The target is a CYTH domain-containing protein from Candidatus Terrybacteria, possibly a single domain of it.

Target sequence: MREVELKWRITDAAFREGLWRLAIDEERIMRFRALMPHLRQASDDELRARFGPDIIGNLESAFERNIIYRTPEGVEVRLRMTVLHRALHGNADRHYELALKGPPDPDSEFQDRDEQTLPLGSPPGNLVEGFLRRLGWEITDVYEDHRTDLRLGGVLISKRVFPVLGTWMEIEGMPEGILRCAQSFGLTKENAVRKGWRTIWREYCEAHFEAGYDSHQLTFSAVRFKRGGGHRQ

Starting minibinder: MSIIKEFIKKFLDILDEIPPSKPKYKEDREKLKELYKKFLETEDEEEEDEIGEEFFELAFKLIEAIEKDEEK

The two are predicted to dock like this:
């Protein structure tokens, strides 16, 4: 399956504002007010309450840990662990998935690549990681984030919150759908990033060399170790 | 052969190298081989995912049981 996406840095406020516009089409609201005079005085909060509860009330967030392995054959494979926030304390709700990503199309203005996925269900994580190690797979990178996904307008919209890197937005789908959706958030193709997360993190580490970050590790525990008094030791 | 099919094959090969300490693992190992054969025969991606999930659910249960037997 082809994965086609773009990334942007975004604030939480801008993300919520953009979701509101996308769900409650601003042009449609203005047309409602023009065609139905008694809606003309309705506040944005009243319109959000009428049309937005399904979007806001249905948003679900998860913690993700992504472990990048290199096989003995030199292939990179991602193991992703996902836990819904509402289930963070239950091991039975940890889902694992392997993903294999092909090289990005260098001629595309989007991050465009083949992706193969293999869901593993919810086994104990130590057994999964132990088995991969037995296969001779070696960890090259680890990165974690909190993720909120929504399918709307024929695209997948993702807010991702990383340690240090902060809040980002991904939009995945057909190219024209991505760009249309981005407009609701005030985002443009010219402001987009089409790099992988490991490249984004590596470039950040290089630009902030004095902070002493590990360019192979973007985790909440490791970054917290570098942020606090004495933790940067 | 797809990289996913090769991965499942390697998983099965590793399981076959673990000496069975009890006959009860024979049926589970045979079921895994059956699931692998079904996986090779399918051309539908959604069916591949379903078979793969069944394979790994059983495989990790088997690994966990074997490890507990080794610990005694």

All structures and binding effects described here are predicted by computation rather than measured at the bench.

## Variant 1: F7A+G52S

Binder F7, on helix 1, lies against target L98, L118, L132, L135 and W137, while G52, on helix 3, grazes target L118. On this prediction, F7A+G52S would leave binding about the same, so the starting design remains the template.

A7 reaches only W137, and binder I63 loses target F131. S52 meets L118 and P119 and hydrogen-bonds to the P119 backbone. Either these changes offset each other or the F7 ring contributes little.

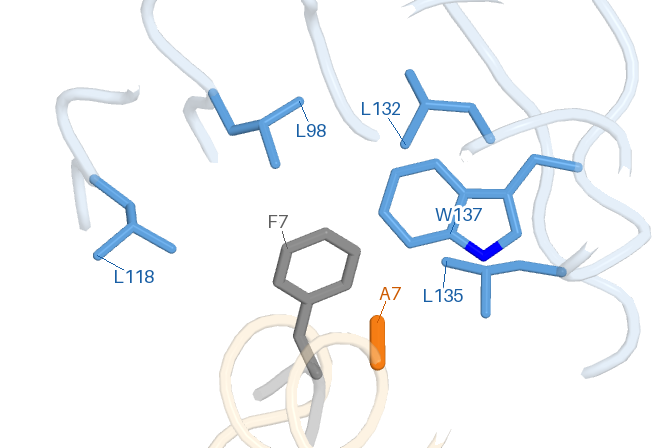
F7A beside target L98, L118, L132, L135 and W137, with the old side chain gray, the new one orange and target residues blue. Throughout, dashed lines are the polar contacts of just the one model drawn; the text follows the consensus of the predictions, so the two can differ.

## Variant 2: I14Q+F60V

I14, on helix 1, contacts target F131 and L135. F60, on helix 3, covers target P123, L127 and V128. The variant may well bind less tightly than the template, by this prediction, and is dropped.

The model cannot place it reliably on the target, so its contacts are unknown. One mutation adds polarity and the other removes bulk at a hydrophobic surface, and either could be responsible.

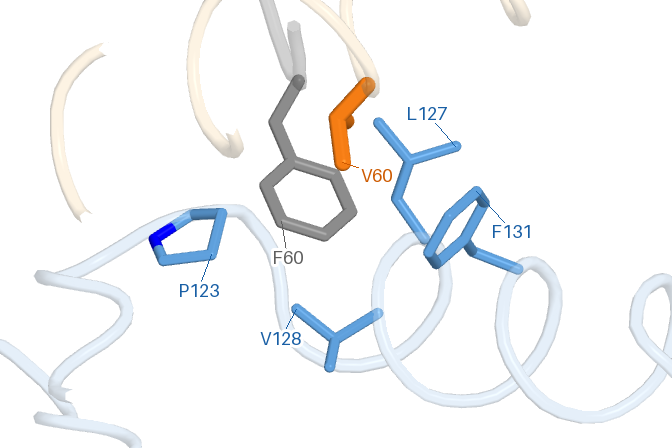
F60V with target P123, L127, V128 and F131.

## Variant 3: F7I+I18M

F7 sits in the target's hydrophobic patch around L132 and W137, while I18, further along helix 1, has no consistent contact. Relative to the template, F7I+I18M is predicted to bind better, and it becomes the new template.

I7 retains only W137, and M18 brushes target F131 and R134. Binder F11 gains target L132 and L135, both formerly touched by F7. The smaller residue may let F11 settle in, though the longer methionine could also help.

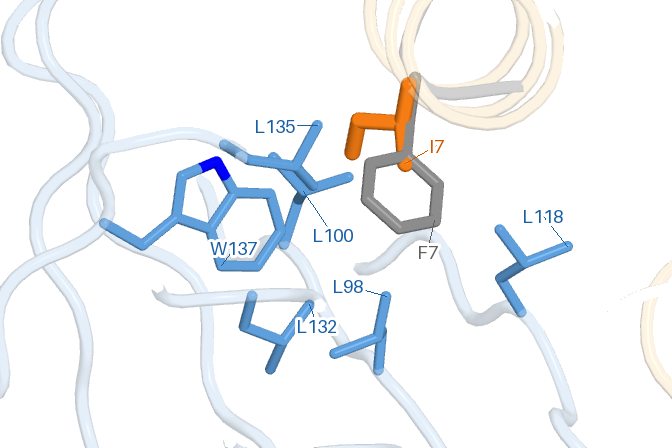
F7I among target L98, L100, L118, L132, L135 and W137.

## Variant 4: F60I

This mutation replaces the ring that rests on target P123, L127 and V128. F60I renders the binder far less potent at binding in the model, and the template keeps F60.

No dependable bound arrangement emerges. With only one mutation, the loss belongs to position 60. Isoleucine is also hydrophobic, so the size and flat shape of phenylalanine probably matter.

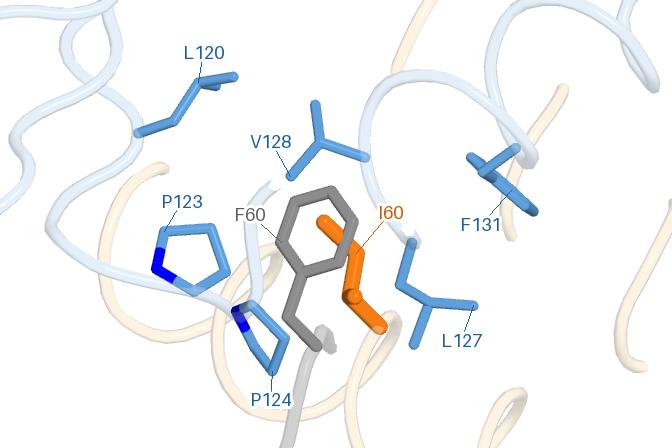
F60I with target L120, P123, P124, L127, V128 and F131.

## Variant 5: E53R+E64M

Both glutamates are on helix 3, E53 against target P119 and E64 against target L127. On this prediction, E53R+E64M would weaken binding, so neither is kept.

R53 still meets P119, while M64 shifts to target P124. Binder I63 gains L127, and binder I8 loses target L118. The pair also makes the binder less negative, which might matter, but the contacts offer no clear cause.

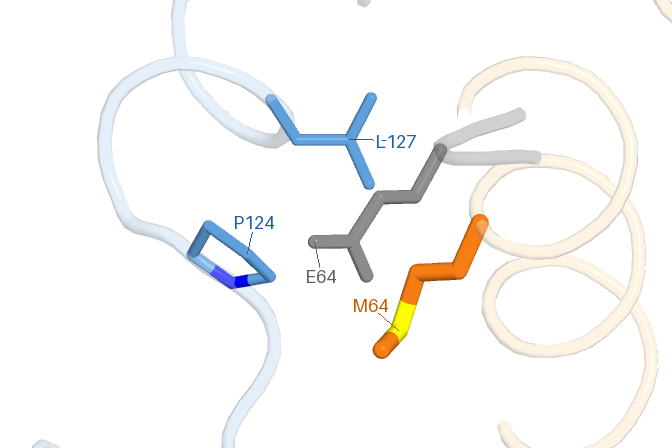
E64M near target P124 and L127.

## Variant 6: P19S

P19 lies in the binder loop after helix 1 and makes no lasting contact with the target. Taken alone, P19S is expected to bind more tightly than the template, and it is carried forward.

S19 also stays clear of the target, so contacts do not explain the gain. Serine allows more backbone freedom than proline and may let the end of the helix relax.

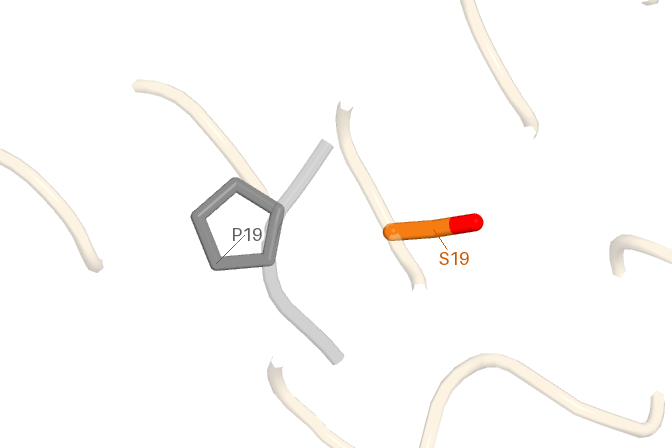
P19S, with no target residue close enough to be drawn.

## Variant 7: I3V+D49G

I3, at the start of helix 1, touches target V75 and L100. D49, on helix 3, skims target P119. Relative to the template, I3V+D49G probably binds the same in the model, and is not adopted.

V3 keeps L100 but loses V75, G49 stays marginally near P119, and binder F60 gains target L120. Neither the V75 contact nor the aspartate side chain appears essential.

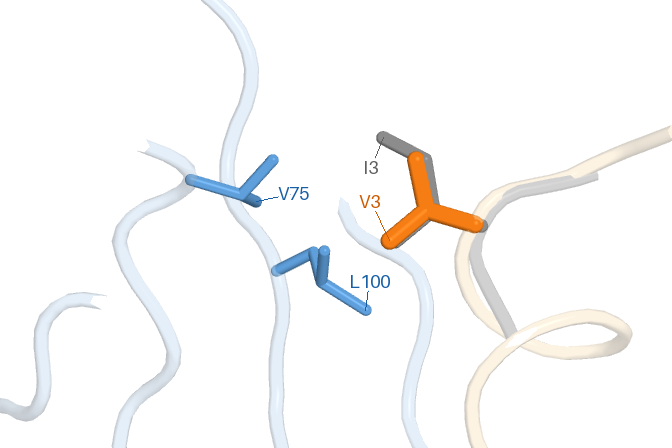
I3V beside target V75 and L100.

## Variant 8: I3L+D49L

The same positions change again: I3, on target V75 and L100, and D49, at the fringe of target P119. The pair renders the binder less potent in predicted binding, and the template stands.

L3 keeps both partners, and L49 makes only glancing contact with target T117 and P119. These contacts leave the loss unexplained, although a largely exposed leucine at 49 could be unfavorable.

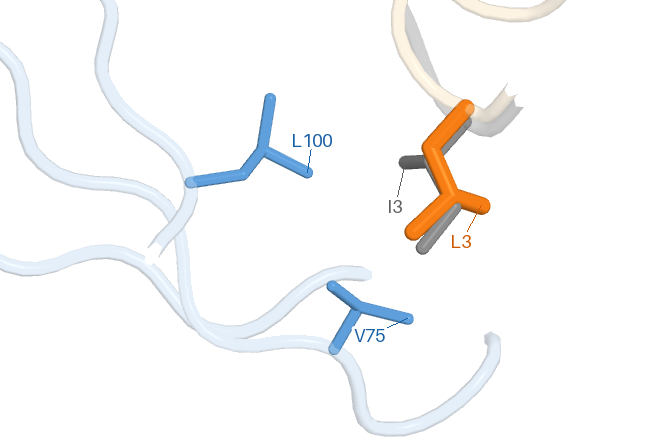
I3L beside target V75 and L100.

## Variant 9: I3H+F11W+I63M

I3 contacts target V75 and L100, F11 nestles against target F131, L132 and L135, and I63 meets F131 from helix 3. On this prediction, the combination would make binding weaker, so it is discarded.

H3 loses V75, W11 keeps the same partners, and M63 adds target L127. Tryptophan may crowd its site, or histidine may be too polar for its neighbors, but the effects cannot be separated.

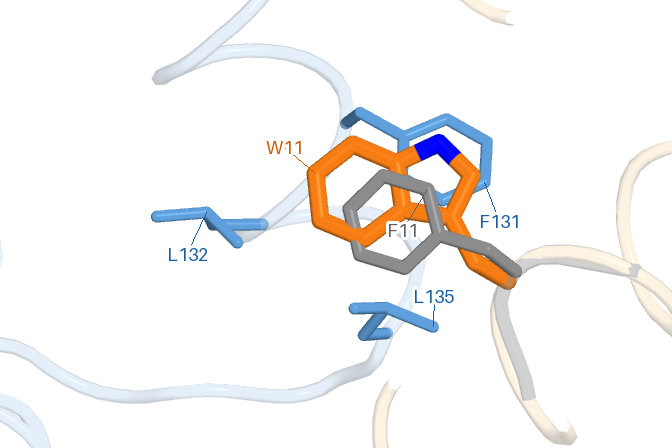
F11W against target F131, L132 and L135.

## Variant 10: I4K+I63F

I4 lies on target strand residues L100, Q116 and L118, while I63 touches only target F131. By computation, I4K+I63F may well bind more tightly than the template, and both mutations carry forward.

K4 keeps L118 and hydrogen-bonds to the backbone of target T117. F63 spreads over target L127, G130 and F131. Binder I7 gains L100 and L118, and binder F60 gains L120. Glycine has no side chain, so G130 plausibly leaves room for a ring to lie flat on the target helix. Either mutation may contribute.

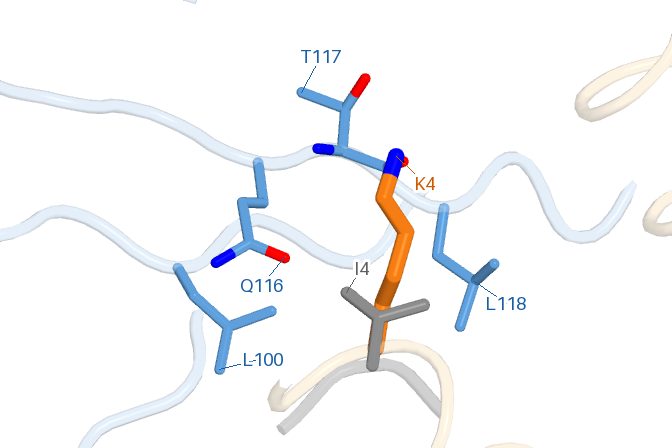
I4K with target L100, Q116, T117 and L118.

## Variant 11: I8V+L15I+A59T

On helix 1, I8 has no persistent contact and L15 leans on target F131. A59, on helix 3, only just reaches that ring. Relative to the template, the variant is predicted to bind better, and it takes over as template.

V8 contacts target L118, I15 keeps F131, and T59 engages F131 more fully. Binder I14 loses target R134, and binder F60 loses L120. The β-branched side chains may fit more snugly around F131 and L118, though none can be credited individually.

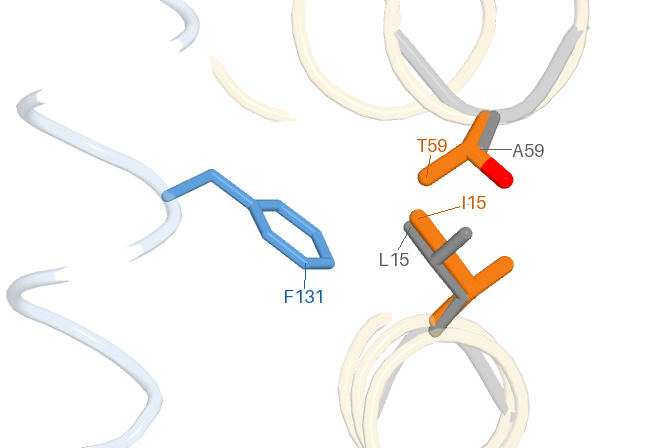
L15I and A59T around target F131.

## Variant 12: K4I+M18I+F63I

All three mutations restore starting residues. K4 touches target Q116 and L118 and bonds to the T117 backbone, M18 rests on target R134, and F63 now spans target L127, G130, F131 and R134. The reversions render the binder far less potent at binding in the model, and are rejected.

I4 picks up L100 but loses the hydrogen bond, I18 hardly reaches R134, and I63 retains only F131. Binder I7 loses L118, while I15 and T59 lose F131. Packing seems to loosen along both helices.

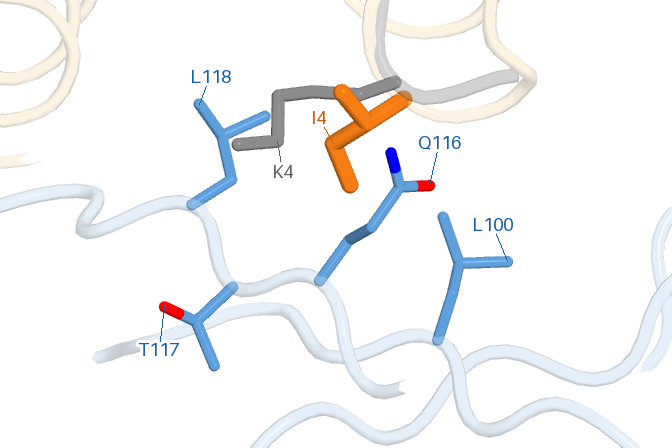
K4I with target L100, Q116, T117 and L118.

## Variant 13: E64A

Binder E64 lies against target L127. On this prediction, E64A would make binding little different, so the template keeps its glutamate.

A64 still touches L127. The contact probably depends on the part of the residue nearest the backbone, with little contribution from the carboxylate.

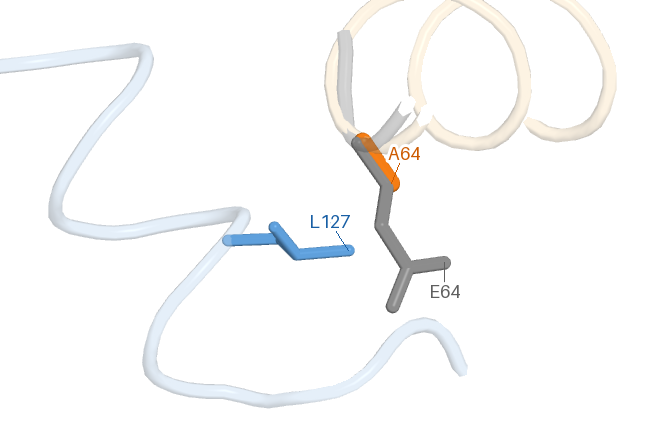
E64A next to target L127.

## Variant 14: K4Y+F39Y

K4 bonds to the target T117 backbone and lies along Q116 and L118. F39, on helix 2, also contacts target L118. The variant is predicted to bind far less tightly than the template, and is set aside.

Y4 touches target L100, Q116 and L118 and hydrogen-bonds to the L100 and Q116 backbones, while Y39 nearly loses L118. Binder F60 gains L120, but I7 loses L118, and D49 and E53 lose P119. The added bulk may displace the binder from this strand, outweighing the new hydrogen bonds.

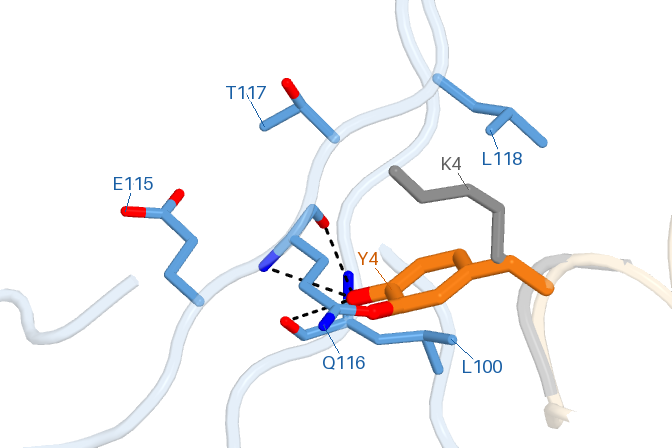
K4Y with target L100, E115, Q116, T117 and L118.

## Variant 15: F63M+E70D

F63 covers target L127, G130, F131 and R134, and E70, near the end of helix 3, forms a salt bridge with R134. Relative to the template, F63M+E70D is expected to bind worse, and it goes no further.

M63 holds only F131, and D70 has no stable partner. Aspartate keeps the charge but is probably too short to reach R134, while methionine lacks the broad face of a ring. Either loss could account for the result.

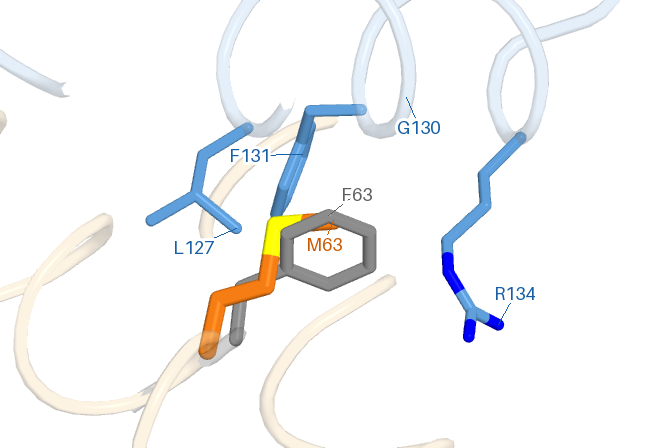
F63M with target L127, G130, F131 and R134.

## Variant 16: K10R+F63Y

K10, on helix 1, forms a salt bridge with target E73, and F63 lies across the target helix from L127 to R134. K10R+F63Y renders the binder neither more nor less potent in predicted binding, and the template is unchanged.

R10 gives up the salt bridge and grazes target L135. Y63 preserves the ring's contacts and adds a hydrogen bond to the G130 backbone. Tyrosine appears tolerated, although its gain could be masking a loss at position 10.

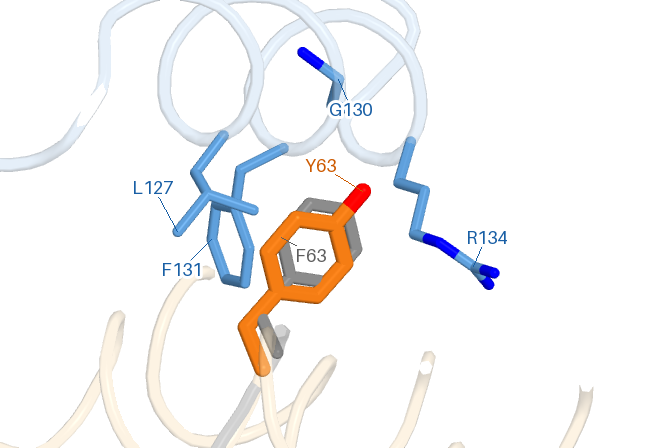
F63Y with target L127, G130, F131 and R134.

## Variant 17: F60L+F63I

These rings sit a turn apart on helix 3, F60 on target P123, L127, V128 and F131, and F63 on target L127, G130, F131 and R134. On this prediction, replacing both would make binding much weaker, so both stay.

L60 keeps the same partners, but I63 retains only F131. Binder K4 gains contact with T117 and a backbone hydrogen bond to Q116, and I14 regains R134. However, binder I7, F11 and I15 lose target L118, L132 and F131, respectively. The rings may help seat helix 1 as well as supply their own contacts.

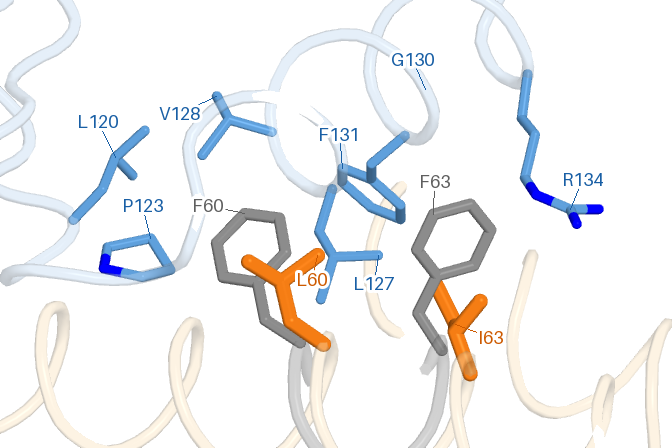
F60L and F63I with target L120, P123, L127, V128, G130, F131 and R134.

## Variant 18: E53V+F63L

E53 rests on target P119, and F63 on target L127, G130, F131 and R134. In the model, E53V+F63L may well bind less tightly than the template, and it is not retained.

V53 keeps P119. L63 reaches L127 and F131 but misses G130 and R134, and binder T59 loses F131. This fits a preference for a ring at 63, although valine's low helix propensity could also contribute.

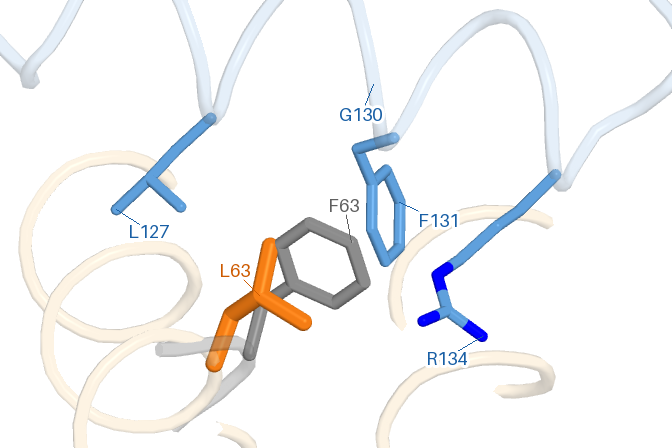
F63L with target L127, G130, F131 and R134.

## The final design

The best design overall is variant 11, which carries I4K+F7I+I8V+L15I+I18M+P19S+A59T+I63F. It is predicted to bind far better than the starting design, with a confidently modelled interface.

Final sequence: MSIKKEIVKKFLDIIDEMSPSKPKYKEDREKLKELYKKFLETEDEEEEDEIGEEFFELTFKLFEAIEKDEEK

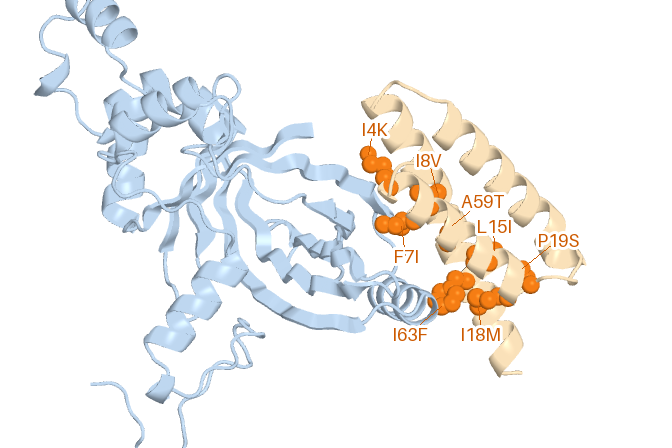
The final complex, with the target pale blue, the binder pale orange and side chains that differ from the start shown as orange spheres.

## What this target wants

The predictions favor hydrophobic coverage of the target helix from L127 to L135, centered on F131. Binder F11, I14, I15, T59, F60 and F63 surround that residue. The clearest preference is for phenylalanine at 60, where isoleucine alone causes a large predicted loss. Position 63 appears to need phenylalanine or tyrosine to span G130 and reach R134, though it never changes in isolation.

Along the target strands, the predictions favor modest aliphatic residues at binder positions 3, 7 and 8, with F39 and F56 against target L118. Lysine at 4 offers both a nonpolar stem for L118 and a hydrogen bond to the T117 backbone. At the rim, binder K10 pairs with target E73, while E67 and E70 pair with R134, which M18 also touches. Serine is preferred to proline at 19, away from the interface, and position 64 tolerates alanine.

The main thing to avoid is an aliphatic replacement for either ring at 60 or 63. Tyrosines at 4 and 39, tryptophan at 11, glutamine at 14 and aspartate at 70 also appear in variants predicted to bind more weakly, though always alongside other mutations. New hydrogen bonds seem to be poor compensation when the surrounding hydrophobic packing is lost.